# Mutating an antibody Fv against a DsrE family protein

The target is a DsrE family protein from Bacteroidota, possibly a single domain of it: MKYLSFIVIFLLFSFASEAQVSKHRVVWDLSSADTTVQGAVFRQINNARTEIPDLDIEVVFHGQAVFAVMKDSTQFASRIKIAKEKGVTLAVCNNSLRRLKIDPSQVSPMATVVPSAVAELIKKQTEGWSYLKASH

The starting Fv, with each chain numbered sequentially: VH: QVQLVQSGAEVKKPGASVKVSCKASGYTFTSHAMVWVRQAPGQGLEWMGDLLVRFGITFYSENFKGRVTMTRDTSTSTVYMELSSLRSEDTAVYYCARLGDKPFAINHWGQGTLVTVSS VL: DIQMTQSPSSLSASVGDRVTITCQASQDIEGFLSWYQQKPGKAPKLLIYYADKLEDGVPSRFSGSGSGQDYTLTISSLQPEDFATYYCLQYDTSPFTFGQGTKLEIK

In silico complex, binder last:
């Protein structure tokens, strides 16, 4: 009786574990106002999706990078729309919006406001997402 | 209908500055970015920069960085482009243009402002 | 900076002709390209965005195609009002850059 219950529980854990191992997930930390750095993130997303077609992707915009994802943004407006259509999560730090005195209603509908970029990055890494810092 | 009405033609000497105005009507002024494009006589089009009207955030072409300033006055629904240290090669028609609802589709243009730089 | 090279610089054609104009980018611009028509003394008019999407109110004889570095504007049956100069614009990477233009003239 006891050993049969432990075997069933063990088998259920094994199946659940195998189901989750196949998924790649990445979170980009993007705080730079430099459009060269921002542009590199979009190119790296394309490169990563070429090699890992089912990759889950989140980009966390904070600091001055939040201006890239406003309703009227110009520098990456088309790339943001296409990224959203391809299932990329575009997250915007509400703490950064408050610091910059930006009303959340001015954020692009392609993006999702999260309470804190730091907390979001910590949660994703704790969940097993790979972390990439946006840079050259 | 969306209208962009620019200030009149100007004649300037080398080393001077020019400030071109662009008054917008027919839409919510702060909801769309404004672009400035110039065209020298008999030449093609050149992007100068753009302005996120709501925020006053600007992005300038490096060809003009340090000489161009783009501003807006939300109370009059007017954007401005100022070009300093004028040279004869700055002789051009200067256009303001508004981005549409589609990303980076420049679908509404002002009538253009001729700036002539001559000694 | 991304250089945009249009071909040809000018061409002559007759009403009813099929016309193609090409634009080559110095690097992959991932379809972030638009086409503009300009008549003398007038501001440019948007024809095509996202390489192949027709702007509202533009006649269906205009079409765009291409990917990577190579893009094409096609006019399937040339009309008298189509004689103008045509420009491509890349908006993949700042500074955004226009091609040098293609002047389309009546034969």
């Amino acid at each position: 009786m006891k050993y049969l219950s432990f075997i069933v529980i063990f088998l259920l854990f094994s199946f659940a574990s195998e189901a989750q191992v196949s998924k790649h997930r990445v979170v980009w930390d993007l705080s730079s106002a430099d459009t060269t750095v921002q542009g590199a993130v979009f190119r790296q997303i394309n490169n990563a999706r070429t090699e890992i077609p089912d990759l889950d992707i989140e980009v966390v915009f904070h600091g001055q990078a939040v201006f890239a994802v406003m309703k009227d943004s110009t520098q990456f407006a088309s790339r943001i729309k296409i990224a959203k259509e391809k299932g990329v999560t575009l997250a915007v730090c509400n703490n950064s919006l408050r610091r910059l005195k930006i009303d959340p209603s001015q954020v692009s509908p392609m993006a999702t406001v999260v309470p804190s970029a730091v907390a979001e990055l910590i949660k994703k890494q704790t969940e097993g997402w790979s972390y990439l810092k946006a840079s050259h | 209908q969306v209208q962009l009405v620019q200030s009149g033609a100007e004649v300037k000497k080398p080393g001077a500055s020019v400030k071109v105005s662009c008054k917008a009507s027919g839409y919510t002024f702060t909801s769309h970015a404004m672009v400035w494009v110039r065209q020298a006589p008999g030449q093609g089009l050149e992007w100068m920069g753009d302005l996120l009207v709501r925020f006053g955030i600007t992005f300038y072409s490096e060809n003009f960085k340090g000489r161009v300033t783009m501003t807006r006055d939300t109370s009059t629904s007017t954007v401005y482009m100022e070009l300093s240290s004028l040279r004869s090669e700055d002789t051009a028609v200067y256009y303001c243009a508004r981005l549409g609802d589609k990303p980076f589709a420049i679908n509404h243009w002002g009538q253009g402002t001729l700036v002539t730089v001559s000694s | 900076d991304i250089q945009m090279t249009q071909s040809p610089s000018s061409l002559s054609a007759s009403v009813g002709d099929r016309v193609t104009i090409t634009c080559q980018a110095s690097q992959d611009i991932e379809g972030f390209l638009s086409w503009y028509q300009q008549k003398p003394g007038k501001a440019p008019k948007l024809l095509i965005y996202y390489a192949d999407k027709l702007e509202d109110g533009v006649p269906s004889r205009f079409s765009g195609s291409g990917s990577g570095q190579d893009y094409t504007l096609t006019i399937s049956s040339l009309q008298p009002e189509d004689f103008a100069t045509y420009y491509c614009l890349q908006y993949d990477t700042s500074p955004f850059t226009f091609g040098q233009g293609t002047k389309l003239e009546i034969k």

All structures and binding effects here are computed, and only experiments could confirm them.

## Heavy Phe55→Pro

Heavy Phe55, in CDR-H2, rests against the target's Phe67, Met70, Asp72 and Ile102. With proline there, the variant is predicted to be a far weaker binder than the starting design, which remains the incumbent. No reliable bound arrangement emerges. Proline probably cannot cover this largely hydrophobic patch, and it may also distort the loop.

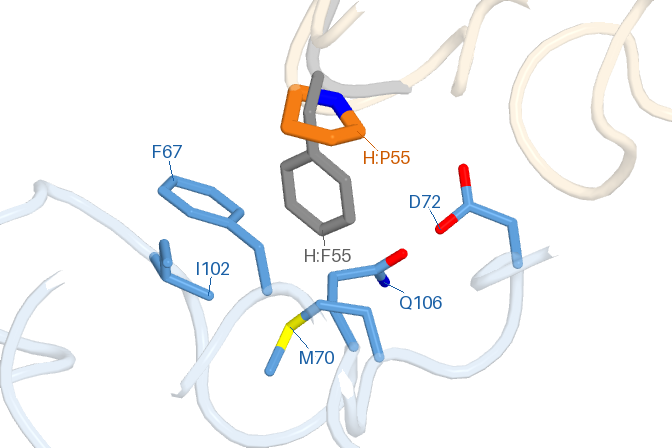
Heavy Phe55→Pro beside target Phe67, Met70, Asp72, Ile102 and Gln106, with the old side chain gray, the new one orange and target residues blue. Only one of the repeated predictions is pictured each time, with dashes for its possible hydrogen bonds; the text counts only contacts that most of the models share.

## Heavy Ala33→Leu and light Glu30→Pro

Heavy Ala33 in CDR-H1 grazes target Asp72 and Thr74, while light Glu30 in CDR-L1 forms a salt bridge with target Arg79. Introduced together, the mutations are a major setback for predicted binding, and both are dropped. The variant has no dependable placement on the target. Leucine may crowd the target's loop, or proline may bend CDR-L1, but the two effects cannot be separated.

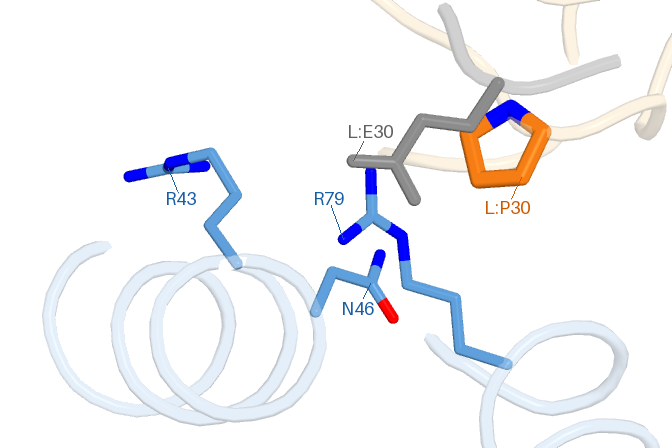
Light Glu30→Pro, with the variant laid onto the earlier design's pose, near target Arg43, Asn46 and Arg79.

## Light Ser94→Pro

Light Ser94, in CDR-L3, hydrogen-bonds to Gln75 in a target loop. Given proline, the variant is expected to surpass the incumbent in binding, and it takes over. The hydrogen bond gives way to packing against target Gln75 and Phe76. A compact nonpolar ring seems to suit this surface, and it may also steady CDR-L3.

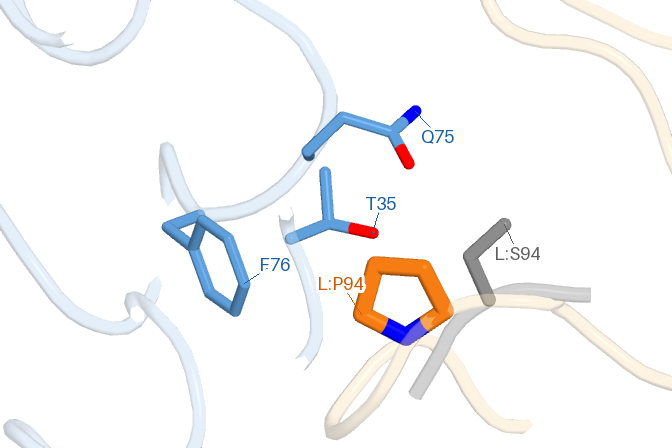
Light Ser94→Pro with target Thr35, Gln75 and Phe76.

## Heavy Leu99→Arg

Heavy Leu99, in CDR-H3, lies against target Thr74. The computed call on arginine is better binding, so it joins light Pro94 in the incumbent.

Arginine touches the same threonine, which does little to explain the gain. Elsewhere, light Asp92 gains hydrogen bonds to target Ser78, and light Asp28 a backbone hydrogen bond to target Arg79, while heavy Asp50 and Leu52 lose some packing. The benefit may come indirectly, through how the Fv sits.

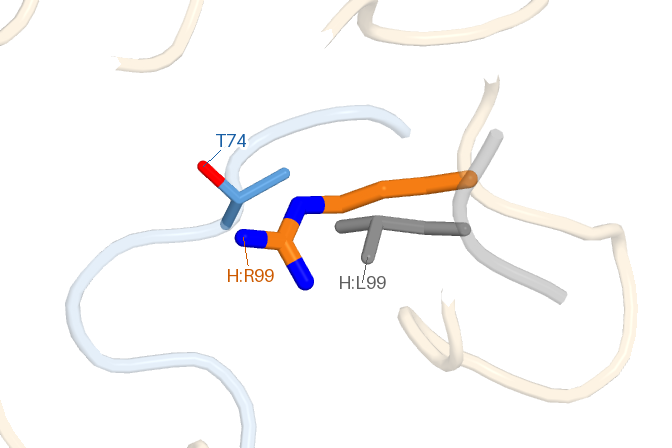
Heavy Leu99→Arg next to target Thr74.

## Heavy Phe55→Tyr and light Thr93→Asp

Heavy Phe55 now covers target Phe67, Met70 and Ile102, and light Thr93 in CDR-L3 only brushes target Gln75 and Arg79. In the model, the pair appears to compromise binding severely, and neither is kept.

Light Asp93 makes salt bridges with target Arg43 and Arg79, but heavy Tyr55 loses target Ile102. Neighboring heavy Arg54 trades target Gln106 for a salt bridge with Asp72. The tyrosine hydroxyl may fit the greasy patch poorly, though the aspartate could also be responsible.

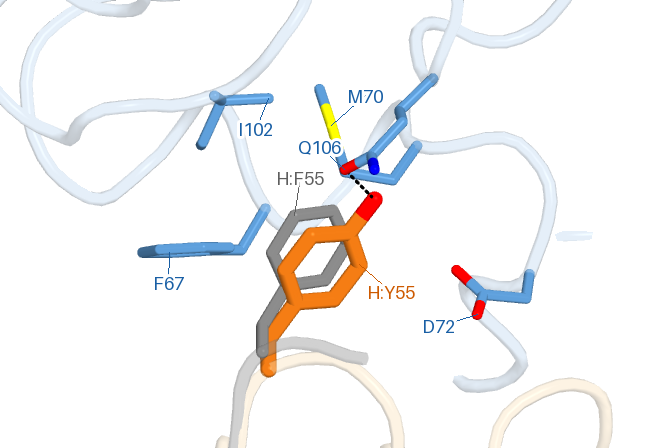
Heavy Phe55→Tyr among target Phe67, Met70, Asp72, Ile102 and Gln106.

## Heavy Phe59→Trp and light Phe96→Trp

Heavy Phe59 in CDR-H2 and light Phe96 in CDR-L3 both press on target Gln75, and the former also meets target Thr35. With two tryptophans, predicted binding heads sharply downward, so the incumbent stands. The model finds no convincing complex. One or both larger rings may be too bulky for the space around the glutamine.

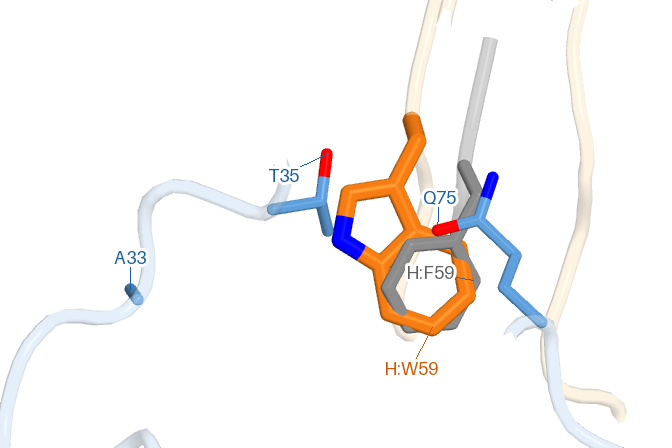
Heavy Phe59→Trp near target Ala33, Thr35 and Gln75.

## Heavy Ile57→Tyr and light Glu30→Ser

Heavy Ile57 in CDR-H2 contacts target Phe67. Light Glu30 pairs with target Arg79 and leans on Ile82 in the same helix. Built from the incumbent, this variant is the stronger predicted binder, and both mutations carry forward.

Heavy Tyr57 stays on target Phe67, plausibly benefiting from ring-to-ring contact, and light Ser30 hydrogen-bonds to target Arg79. Heavy Arg54 also gains a salt bridge with target Asp72, and light Phe32 reaches target Ala77. Either mutation could supply the gain.

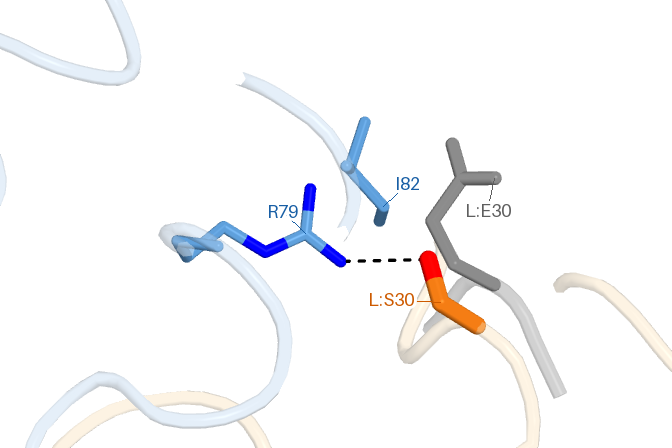
Light Glu30→Ser beside target Arg79 and Ile82.

## Heavy Phe104→Val and light Tyr50→Gly

Heavy Phe104 in CDR-H3 spans target Asp72, Thr74 and Ala77, whereas light Tyr50 in CDR-L2 just skims target Lys81. Together, the mutations are a roughly neutral change for modelled binding, and the incumbent stays.

Heavy Val104 keeps only target Ala77, and light Gly50 makes no lasting contact. Heavy Phe59 picks up target Thr74, perhaps compensating. Neither original ring looks essential, at least in this combination.

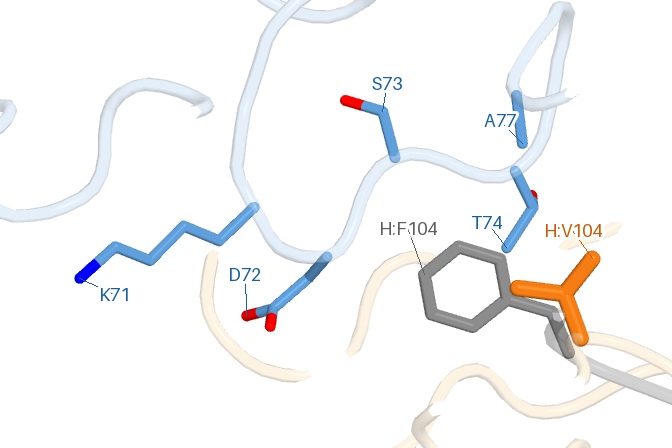
Heavy Phe104→Val with target Lys71, Asp72, Ser73, Thr74 and Ala77.

## Heavy Asp50→Ala

Heavy Asp50, in CDR-H2, hydrogen-bonds to target Thr74. Given alanine, the variant is expected to fall far short of the incumbent in binding, and it is set aside.

Alanine hardly reaches the threonine. Heavy Leu52 also slips off target Ser73 and Thr74, and heavy Arg54 loses its salt bridge with target Asp72. Despite new contacts elsewhere, the carboxylate seems necessary to hold CDR-H2 against this loop.

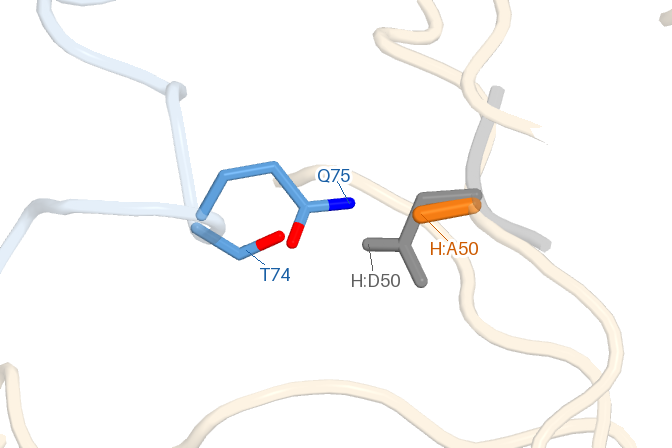
Heavy Asp50→Ala near target Thr74 and Gln75.

## Heavy Tyr57→Ile and light Asp28→Gln

Heavy Tyr57 sits on target Phe67, and light Asp28 in CDR-L1 has only a glancing contact with target Arg79. The computed call on this pair is worse binding, leaving the incumbent in place.

Both replacements keep similar contacts, but light Ser30 loses its hydrogen bond to target Arg79. The result fits a preference for tyrosine at heavy 57, although removing a negative charge near the arginine could equally explain it.

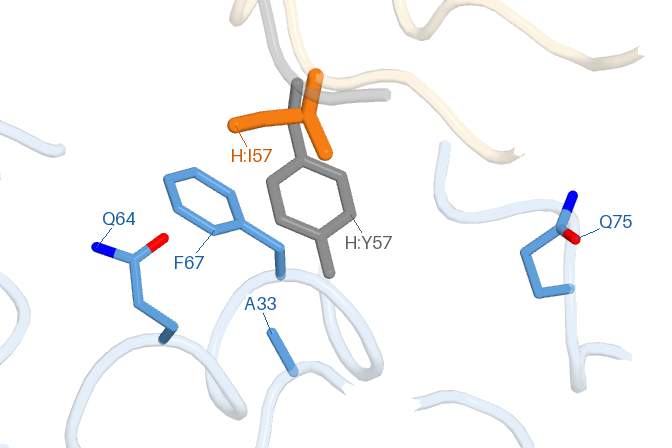
Heavy Tyr57→Ile with target Ala33, Gln64, Phe67 and Gln75.

## Light Phe96→Leu

Light Phe96 lies against target Gln75. In the model, leucine appears to weaken binding greatly, so phenylalanine stays. Leucine scarcely meets the glutamine, and light Pro94 loses a contact with target Thr35. Hydrophobicity alone seems insufficient here. Together with the tryptophan variant, this suggests a space fitted to a phenyl ring.

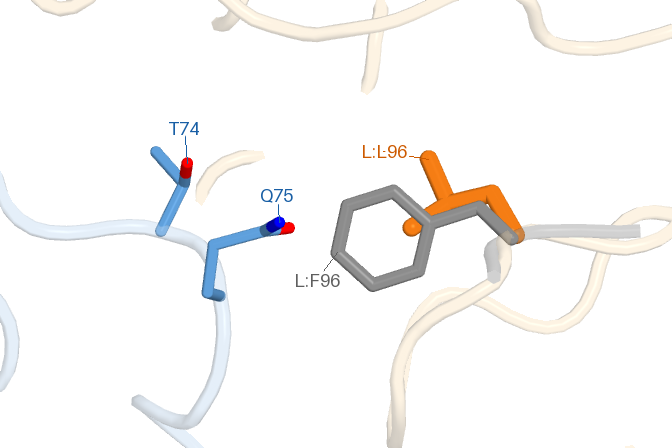
Light Phe96→Leu beside target Thr74 and Gln75.

## Heavy Tyr57→Arg and light Pro94→Ser

Heavy Tyr57 contacts target Phe67, while light Pro94 nestles against target Thr35, Gln75 and Phe76. With both replaced, the direction of predicted binding is steeply downward, and the variant is discarded.

Heavy Arg57 keeps target Phe67 and adds a hydrogen bond to Gln64, but light Ser94 retains only a faint touch on target Gln75. Proline's earlier advantage makes its removal a likely contributor, while arginine's own effect remains unknown.

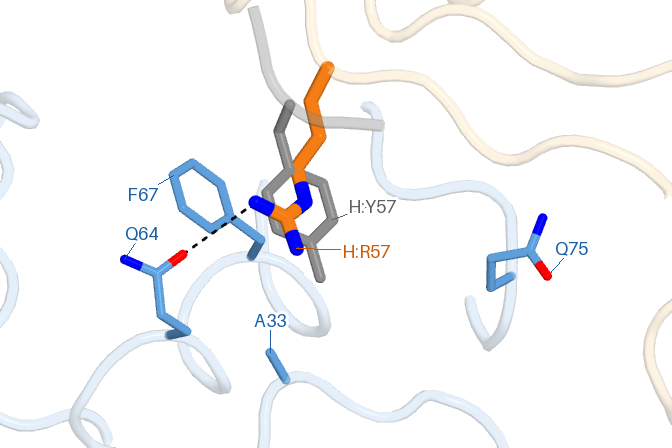
Heavy Tyr57→Arg near target Ala33, Gln64, Phe67 and Gln75.

## Heavy Arg99→Leu

Heavy Arg99 rests on target Thr74. Restoring leucine gives a much weaker predicted binder than the incumbent, so arginine is retained.

Leucine still touches the threonine, and heavy Asp50 regains contacts, but heavy Leu52 leaves target Ser73 and Thr74, and the salt bridge from heavy Arg54 to target Asp72 disappears. Arginine is thus favored in two backgrounds, possibly because it organizes neighboring residues.

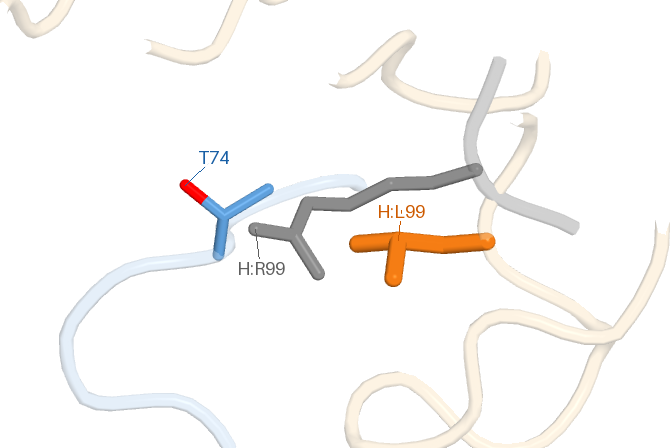
Heavy Arg99→Leu next to target Thr74.

## Heavy Phe104→Gly

Heavy Phe104 covers target Asp72, Thr74 and Ala77. Introducing glycine is a large setback for predicted binding, and the incumbent holds.

Glycine makes no persistent contact, and the light chain loses its Ser30 hydrogen bond to target Arg79. Since the valine variant was tolerated, the position probably needs some nonpolar bulk, or a backbone less flexible than glycine's.

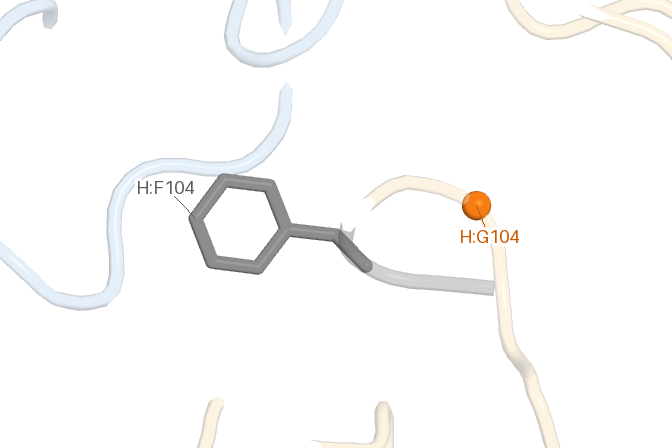
Heavy Phe104→Gly, with the old binder laid onto the new pose and no target residue close enough to draw.

## What this target wants from a binder

The best design carries heavy Ile57→Tyr and Leu99→Arg with light Glu30→Ser and Ser94→Pro. It is predicted to bind far better than the start, through a confidently modelled interface.

Its sequence is: VH: QVQLVQSGAEVKKPGASVKVSCKASGYTFTSHAMVWVRQAPGQGLEWMGDLLVRFGYTFYSENFKGRVTMTRDTSTSTVYMELSSLRSEDTAVYYCARRGDKPFAINHWGQGTLVTVSS VL: DIQMTQSPSSLSASVGDRVTITCQASQDISGFLSWYQQKPGKAPKLLIYYADKLEDGVPSRFSGSGSGQDYTLTISSLQPEDFATYYCLQYDTPPFTFGQGTKLEIK

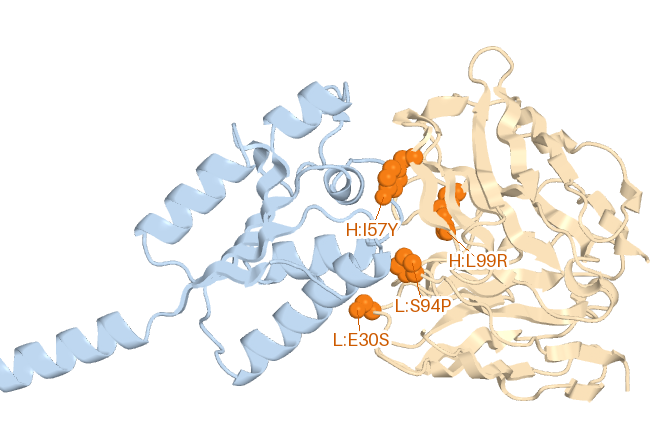
The whole final complex, with the target pale blue, the binder pale orange and side chains that differ from the start as orange spheres.

The predictions favor a close fit around the target loop from Asp72 to Phe76. At target Thr74, they favor a hydrogen-bonding carboxylate at heavy 50, arginine at heavy 99 and a nonpolar side chain at heavy 104. Around target Gln75, they favor proline at light 94 and phenylalanine at light 96, with heavy Phe59 alongside.

On one flank, the hydrophobic patch around target Phe67 suits heavy Phe55 and, less certainly, heavy Tyr57. On the other, target Arg79 is met by polar light Ser30 and acidic light Asp92, though neither was tested alone.

The predictions argue against proline at heavy 55, paired tryptophans around target Gln75, and trimming heavy Asp50 to alanine, heavy Phe104 to glycine or light Phe96 to leucine. They also discourage chasing extra salt bridges or hydrogen bonds in variants that give up existing packing.